Side-chain edits in a minibinder against a halobacterial GNAT family acetyltransferase

The target was a GNAT family acetyltransferase from Halobacteria.

Target sequence: MRVSSAAFSDLDDLADLWVELAADQRSFGSHLRADANRTPIREALARHVAADGVLVAREEGTDGAEKNDGNDAEGPETGDIVGFVMFDIEAGAYEQDATRGMIRNLFVRPAYRDAGVGARLLAAAETALGDAGADTVALDVLADNDAARRFYRRHGYRPHRVELEKSMRNDTHSKEDR

Starting binder sequence: MKWKKDELVVLADREEKGIKVTIVYKDKDGEVVVYTERIKDDSFDIDISLDDDNILTVKYKNGSFTLKV

A model of the two together, with the target as the first chain:
């Protein structure tokens, strides 16, 4: 398992992984549609890739190389992407006493979640954000996503801000998976 | 034509009345640029070339445009 910067050639795979993430998040109460947002997320991913704000985890190659290709194989770029992290330096309209790095998305395919891939992606993103000048790193987690909350707590994240919502239109959401 | 995979991408997306072409790259000052052009064409037969002066040409059935990248 290797972590590296994403390339523009990864965009369609990343968009598909984001759609998987968004679909998973629906079970925790997310309001974001999954498939309907593939085009706008692909554009956001392109911006982040251009800014060096996307890291990917790939399977170690069984690309037939088994390392007897010597040093002509590019290694990590030949394996399937099994997880990614998308991050940036927060741009704000207001003066703040700290530069905030933001983890926008962190996703690992379910089949690969027992191997520490999420921790490696998170650590790499934190290092990149620190190198980019971040004084703190922040992220959002849905309140009902207990596994993600435990994961981030183990990695030193503490609640900073709590978002609250109140339903005003219950029955308008029952017919479509919006 | 030597834009690397890590230097520039051209995205083409069908819209209700044409194709949105989005070009994303990092300029010489290190800033991320997002350029969008909407073309009236129903075909995804779009030819893209980049010359030695960093002029990107996007040709489509009914026209073309250029962008210095």
């Amino acid at each position: 398992m290797r972590v590296s910067s994403a390339a523009f050639s990864d965009l369609d795979d990343l968009a598909d992984l984001w759609v998987e993430l968004a679909a998973d998040q629906r079970s925790f109460g997310s309001h974001l549609r999954a498939d309907a947002n593939r085009t706008p997320i692909r554009e956001a991913l392109a911006r982040h890739v251009a800014a060096d704000g996307v890291l990917v985890a790939r399977e170690e190659g069984t690309d037939g190389a088994e390392k007897n290709d010597g040093n002509d194989a590019e290694g990590p770029e030949t394996g399937d992407i099994v997880g990614f992290v998308m991050f940036d330096i927060e741009a704000g309209a207001y003066e703040q006493d700290a530069t905030r790095g933001m983890i926008r998305n962190l996703f690992v395919r379910p089949a690969y979640r027992d191997a520490g891939v999420g921790a490696r992606l998170l650590a790499a993103a934190e290092t990149a954000l620190g190198d980019a000048g971040a004084d703190t790193v922040a992220l959002d987690v849905l309140a009902d996503n207990d596994a993600a909350r435990r994961f981030y707590r183990r990695h030193g994240y503490r609640p900073h801000r709590v978002e609250l919502e109140k339903s005003m239109r219950n029955d308008t959401h029952s017919k479509e998976d919006r | 034509m030597k834009w690397k995979k890590d230097e520039l991408v051209v995205l083409a997306d069908r819209e209700e009345k044409g194709i949105k072409v989005t070009i994303v790259y990092k300029d010489k000052d290190g800033e991320v640029v997002v350029y969008t052009e909407r073309i009236k064409d129903d075909s995804f037969d779009i030819d893209i070339s980049l010359d030695d002066d960093n002029i990107l040409t996007v040709k489509y059935k009914n026209g073309s445009f250029t962008l210095k990248v």

All structures and binding effects described here were computed, and none was measured.

The first step was Val32→Leu, on binder strand 4, where valine rested against target Ala50 and Ala51. The edit pushed predicted binding sharply downward, and the starting design remained the baseline. The variant could not be placed reliably on the target. The alanines probably allowed a close approach that left little room for a longer side chain.

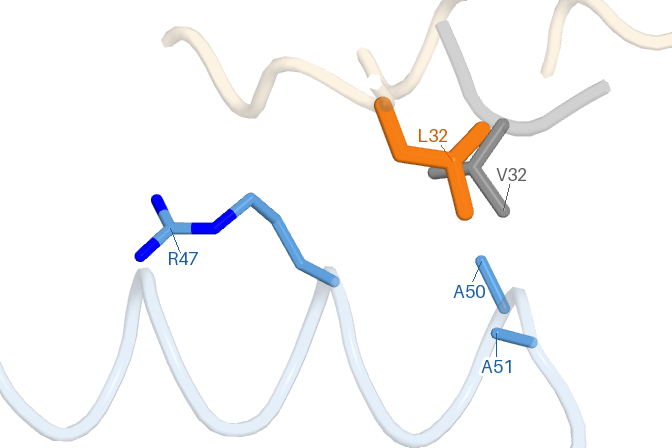
Val32→Leu is shown with target Arg47, Ala50 and Ala51, the old side chain in gray, the new one in orange and target residues in blue. Throughout, dashed lines are the polar contacts of just the one model drawn; the description keeps to bonds found in a majority of the models.

Lys5→Trp replaced a strand 1 lysine that only grazed target Phe8. If tested, the variant would be expected to come out about level with the baseline, and it was not kept. Tryptophan made the same marginal contact, so its ring apparently added no useful packing.

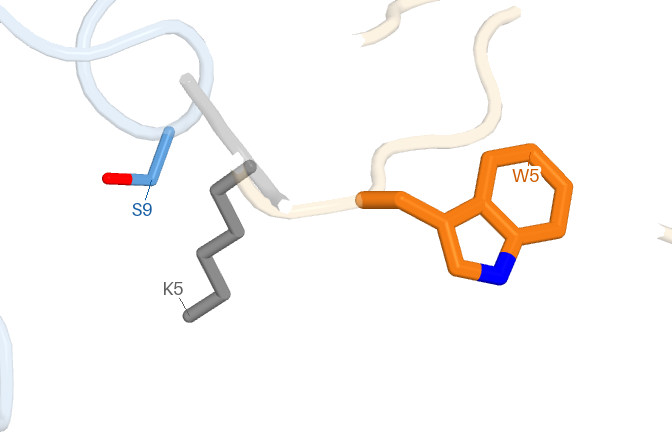
Lys5→Trp is shown with target Ser9.

Lys5→Met changed the same lysine at the fringe of target Phe8. This edit was expected to weaken binding greatly and was dropped. No dependable bound arrangement emerged, and the contacts did not explain why tryptophan was tolerated when methionine was not.

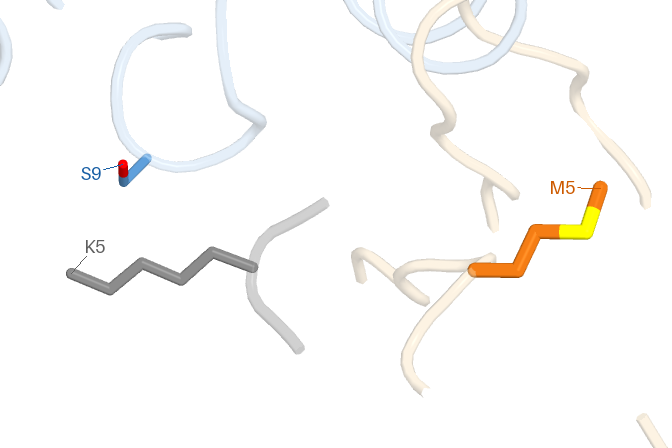
Lys5→Met is shown with target Ser9, the variant overlaid on the earlier pose.

Lys4→Tyr altered the neighbouring strand 1 lysine, which had no consistent contact with the target. In the computational screen, the edit was predicted to strengthen binding greatly, and the variant became the baseline. Tyr4 lay against target Phe8 and Ser9. Binder Lys2 also gained a hydrogen bond to the backbone of target Ser9, packing with target Leu11 and a salt bridge to target Asp12. The aromatic ring probably anchored the strand along this helix.

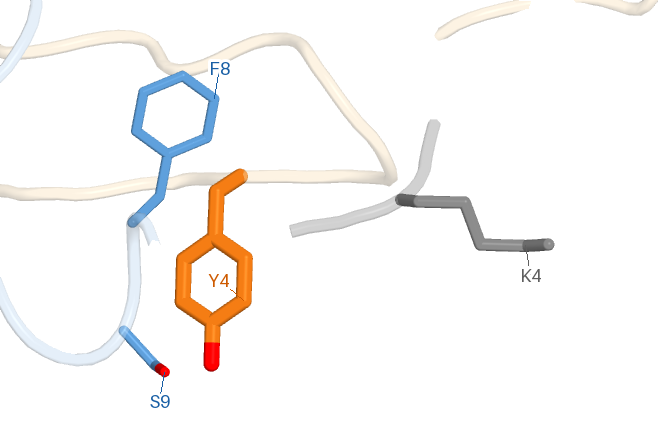
Lys4→Tyr is shown with target Phe8 and Ser9, the earlier binder overlaid on the variant's pose.

Asp6→Lys reversed the charge of a loop residue that brushed target Phe8. The variant's modelled binding underperformed the baseline, so aspartate stayed. Lysine was equally peripheral, while binder Leu11 lost its packing against target Arg42, suggesting an indirect effect on how the binder sat.

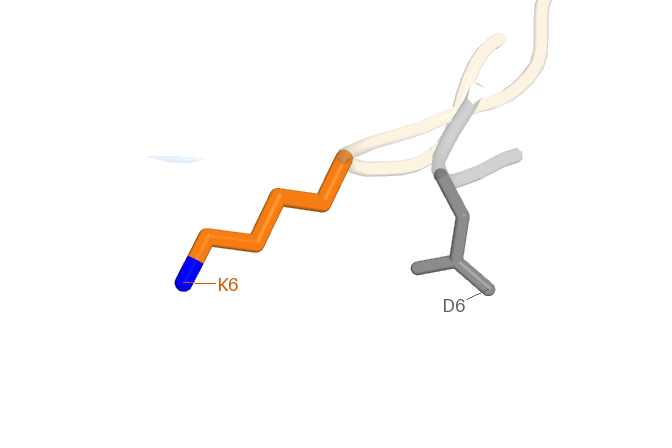
Asp6→Lys is shown with no target residue near enough to be drawn.

Tyr4→Met exchanged the ring lying against target Phe8 and Ser9 for a flexible chain. The edit severely compromised predicted affinity, and tyrosine was retained. The model gave no trustworthy complex. Since both lysine and methionine ranked far below tyrosine, the site seemed to need a broad ring more than mere length or hydrophobicity.

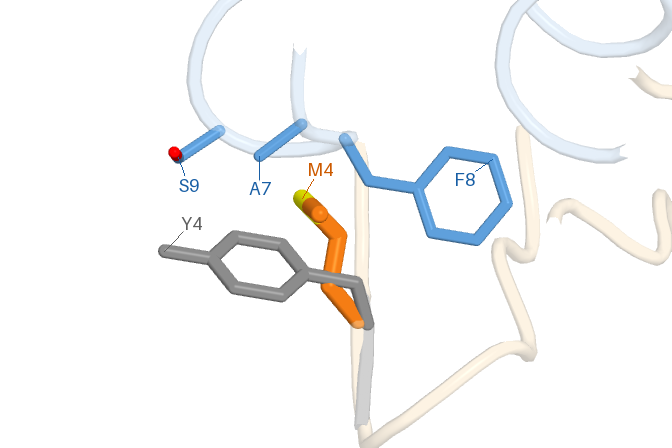
Tyr4→Met is shown with target Ala7, Phe8 and Ser9, the variant overlaid on the earlier pose.

Val9→Ile enlarged a strand 2 residue in contact with target Phe8. This moved computed binding downward and was not carried forward. Isoleucine still met Phe8, but binder Lys2 lost its hydrogen bond to the backbone of target Ser9. The extra carbon may have nudged the adjacent strand out of position.

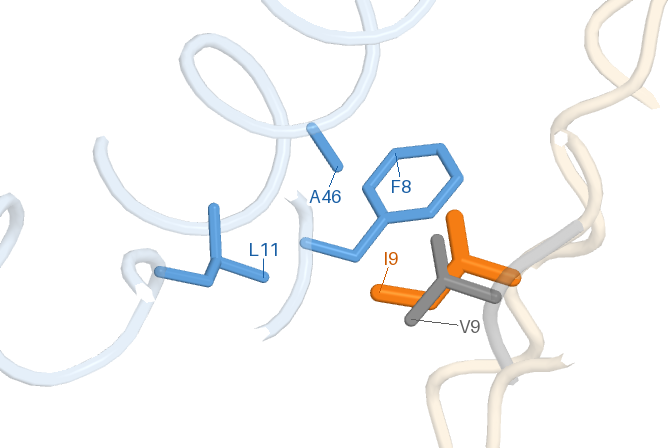
Val9→Ile is shown with target Phe8, Leu11 and Ala46.

The next step, Lys20→Arg, changed a strand 3 residue that formed a salt bridge with target Glu43. In a test, the variant would be expected to fall behind the baseline, which was kept. Arginine preserved the bridge, and binder Thr22 gained packing against Glu43, whose like charge was no longer close to binder Asp13. However, binder Lys2 lost its hydrogen bond to target Ser9 and its packing with target Leu11, which perhaps outweighed those gains.

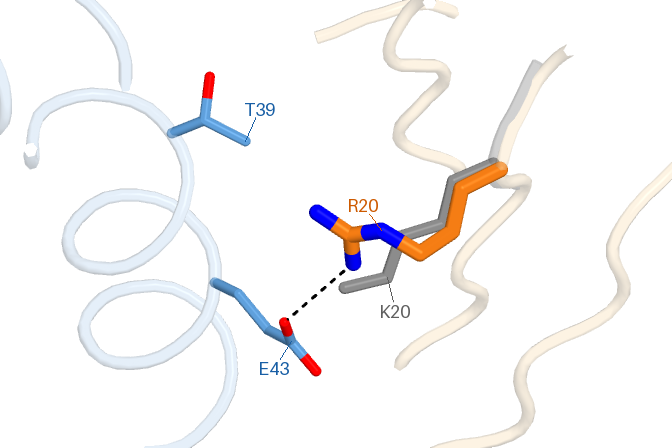
Lys20→Arg is shown with target Thr39 and Glu43.

Lys26→Arg made the same exchange farther along strand 3, where lysine paired with target Asp52. It was expected to weaken binding substantially and was set aside. Arginine kept the salt bridge and added a hydrogen bond to the backbone of target Ala50, while binder Met1 gained a backbone hydrogen bond to target Arg42. These added contacts left the decline unexplained.

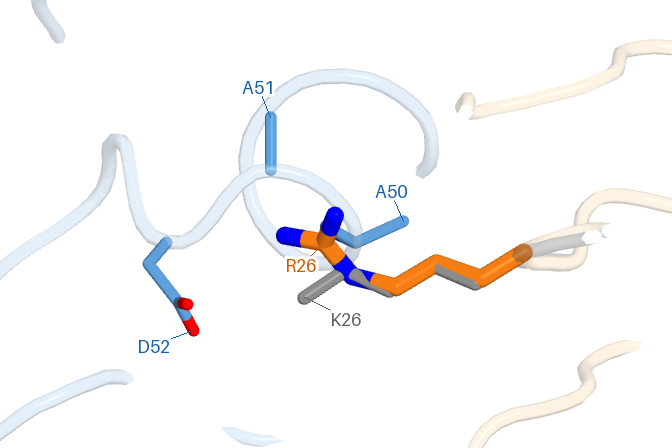
Lys26→Arg is shown with target Ala50, Ala51 and Asp52.

Lys20→Ala shortened the side chain that paired with target Glu43. The screen predicted much weaker binding, and lysine stayed. No reliable placement was found for the variant. Alanine could not form the salt bridge, which may explain why it cost more than arginine had.

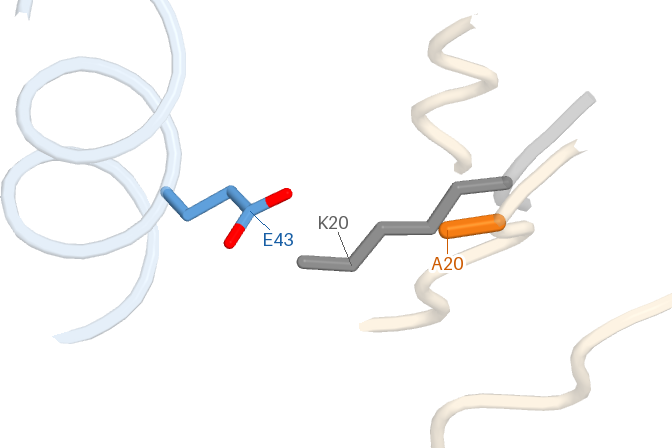
Lys20→Ala is shown with target Glu43.

Leu11→Met replaced the binder's strand 2 leucine, which sat against target Arg42 and Glu43. The variant's predicted binding fell short of the baseline, and it was dropped. Methionine kept both contacts and also reached target Ala46, but its flexible chain may have fitted less snugly than branched leucine.

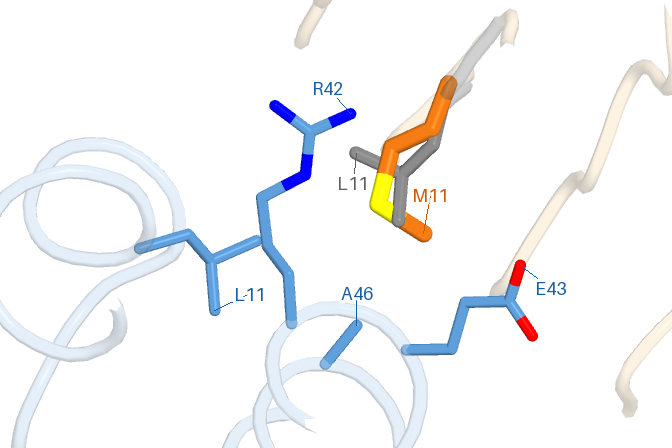
Binder Leu11→Met is shown with target Leu11, Arg42, Glu43 and Ala46.

Thr22→Phe changed a strand 3 threonine that only skimmed target Glu43. The edit boosted predicted affinity and joined Tyr4 in the baseline. Phe22 packed against Glu43, and binder Val24 gained contact with target Arg47. The ring probably filled space over the hydrocarbon portion of the glutamate that threonine could scarcely reach.

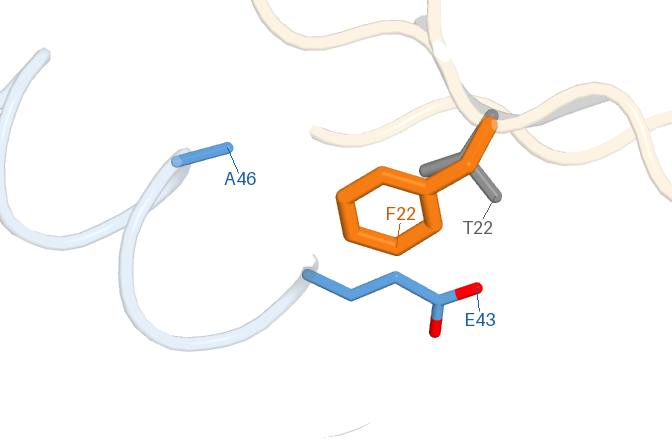
Thr22→Phe is shown with target Glu43 and Ala46, the earlier binder overlaid on the variant's pose.

Lys2→Leu came next, on strand 1. In this baseline, the lysine hydrogen-bonded to the backbone of target Phe8 and Ser9, lay against target Leu11 and formed a salt bridge with target Asp12. The edit pushed modelled binding upward and was carried forward. Leucine retained only the contact with target Leu11. Nonpolar packing there may have been worth more than polar bonds, which carry the cost of stripping water from both partners.

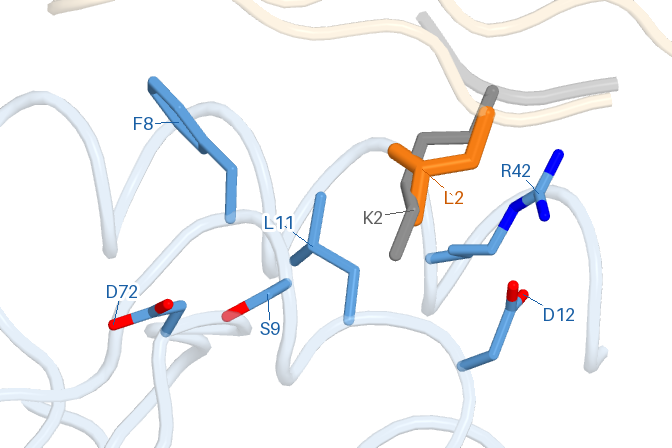
Lys2→Leu is shown with target Phe8, Ser9, Leu11, Asp12, Arg42 and Asp72.

Leu11→Gln introduced an amide where the binder's leucine met target Arg42 and Glu43. If tested, the variant would be expected to trail the baseline, so leucine remained. Glutamine packed against Arg42 and hydrogen-bonded to it, including to its backbone, but no longer packed against Glu43. Binder Phe22 also lost a contact with target Arg47. Together with the methionine result, this suggested that both the shape and the nonpolar character of leucine mattered.

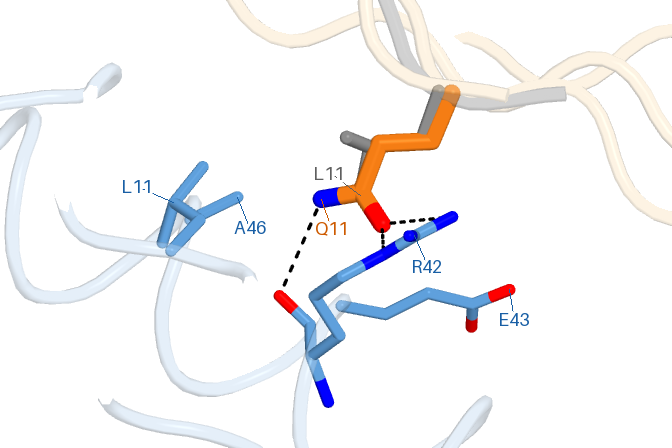
Binder Leu11→Gln is shown with target Leu11, Arg42, Glu43 and Ala46.

Glu7→Ile replaced a loop glutamate in glancing contact with target Phe8. The edit was expected to weaken binding greatly and was not adopted. Isoleucine touched Phe8 just as lightly, so the contacts offered no explanation, although a branched, hydrophobic residue may have suited the loop poorly.

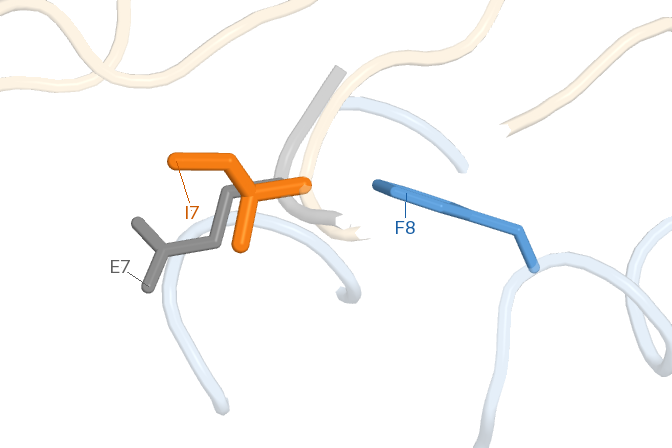
Glu7→Ile is shown with target Phe8.

The best design overall was Lys2→Leu/Lys4→Tyr/Thr22→Phe. Its predicted binding ranked far above that of the starting design, and its interface was modelled with confidence.

Final binder sequence: MLWYKDELVVLADREEKGIKVFIVYKDKDGEVVVYTERIKDDSFDIDISLDDDNILTVKYKNGSFTLKV

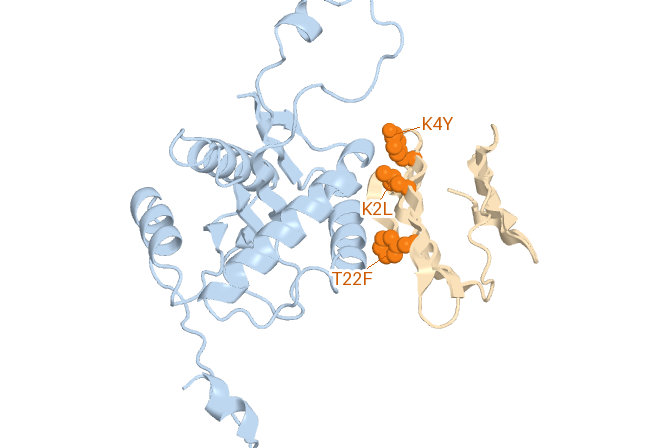
The whole final complex is shown with the target in pale blue, the binder in pale orange and the side chains that differ from the start as orange spheres.

Taken together, the predictions favored a binder whose strands laid mostly nonpolar side chains across two helical patches of the target. At the patch formed by target Phe8, Ser9 and Leu11, they favored an aromatic ring at binder position 4, leucine at position 2 and a compact valine at position 9. Along target Thr39 to Ala51, they favored leucine at binder position 11, phenylalanine at position 22 over target Glu43 and Arg47, lysine at position 20 to pair with Glu43, and a small valine at position 32 against target Ala50 and Ala51. Binder Met1, Asp13, Val24 and Val34 completed the interface but were not varied.

The predictions disfavored enlarging binder Val9 or Val32, removing the ring at position 4, replacing binder Leu11 with methionine or glutamine, shortening Lys20, and substituting arginine at position 20 or 26. They also disfavored methionine at position 5, lysine at position 6 and isoleucine at position 7, although these sites hardly reached the target. Well-fitted packing was generally favored over additional hydrogen bonds.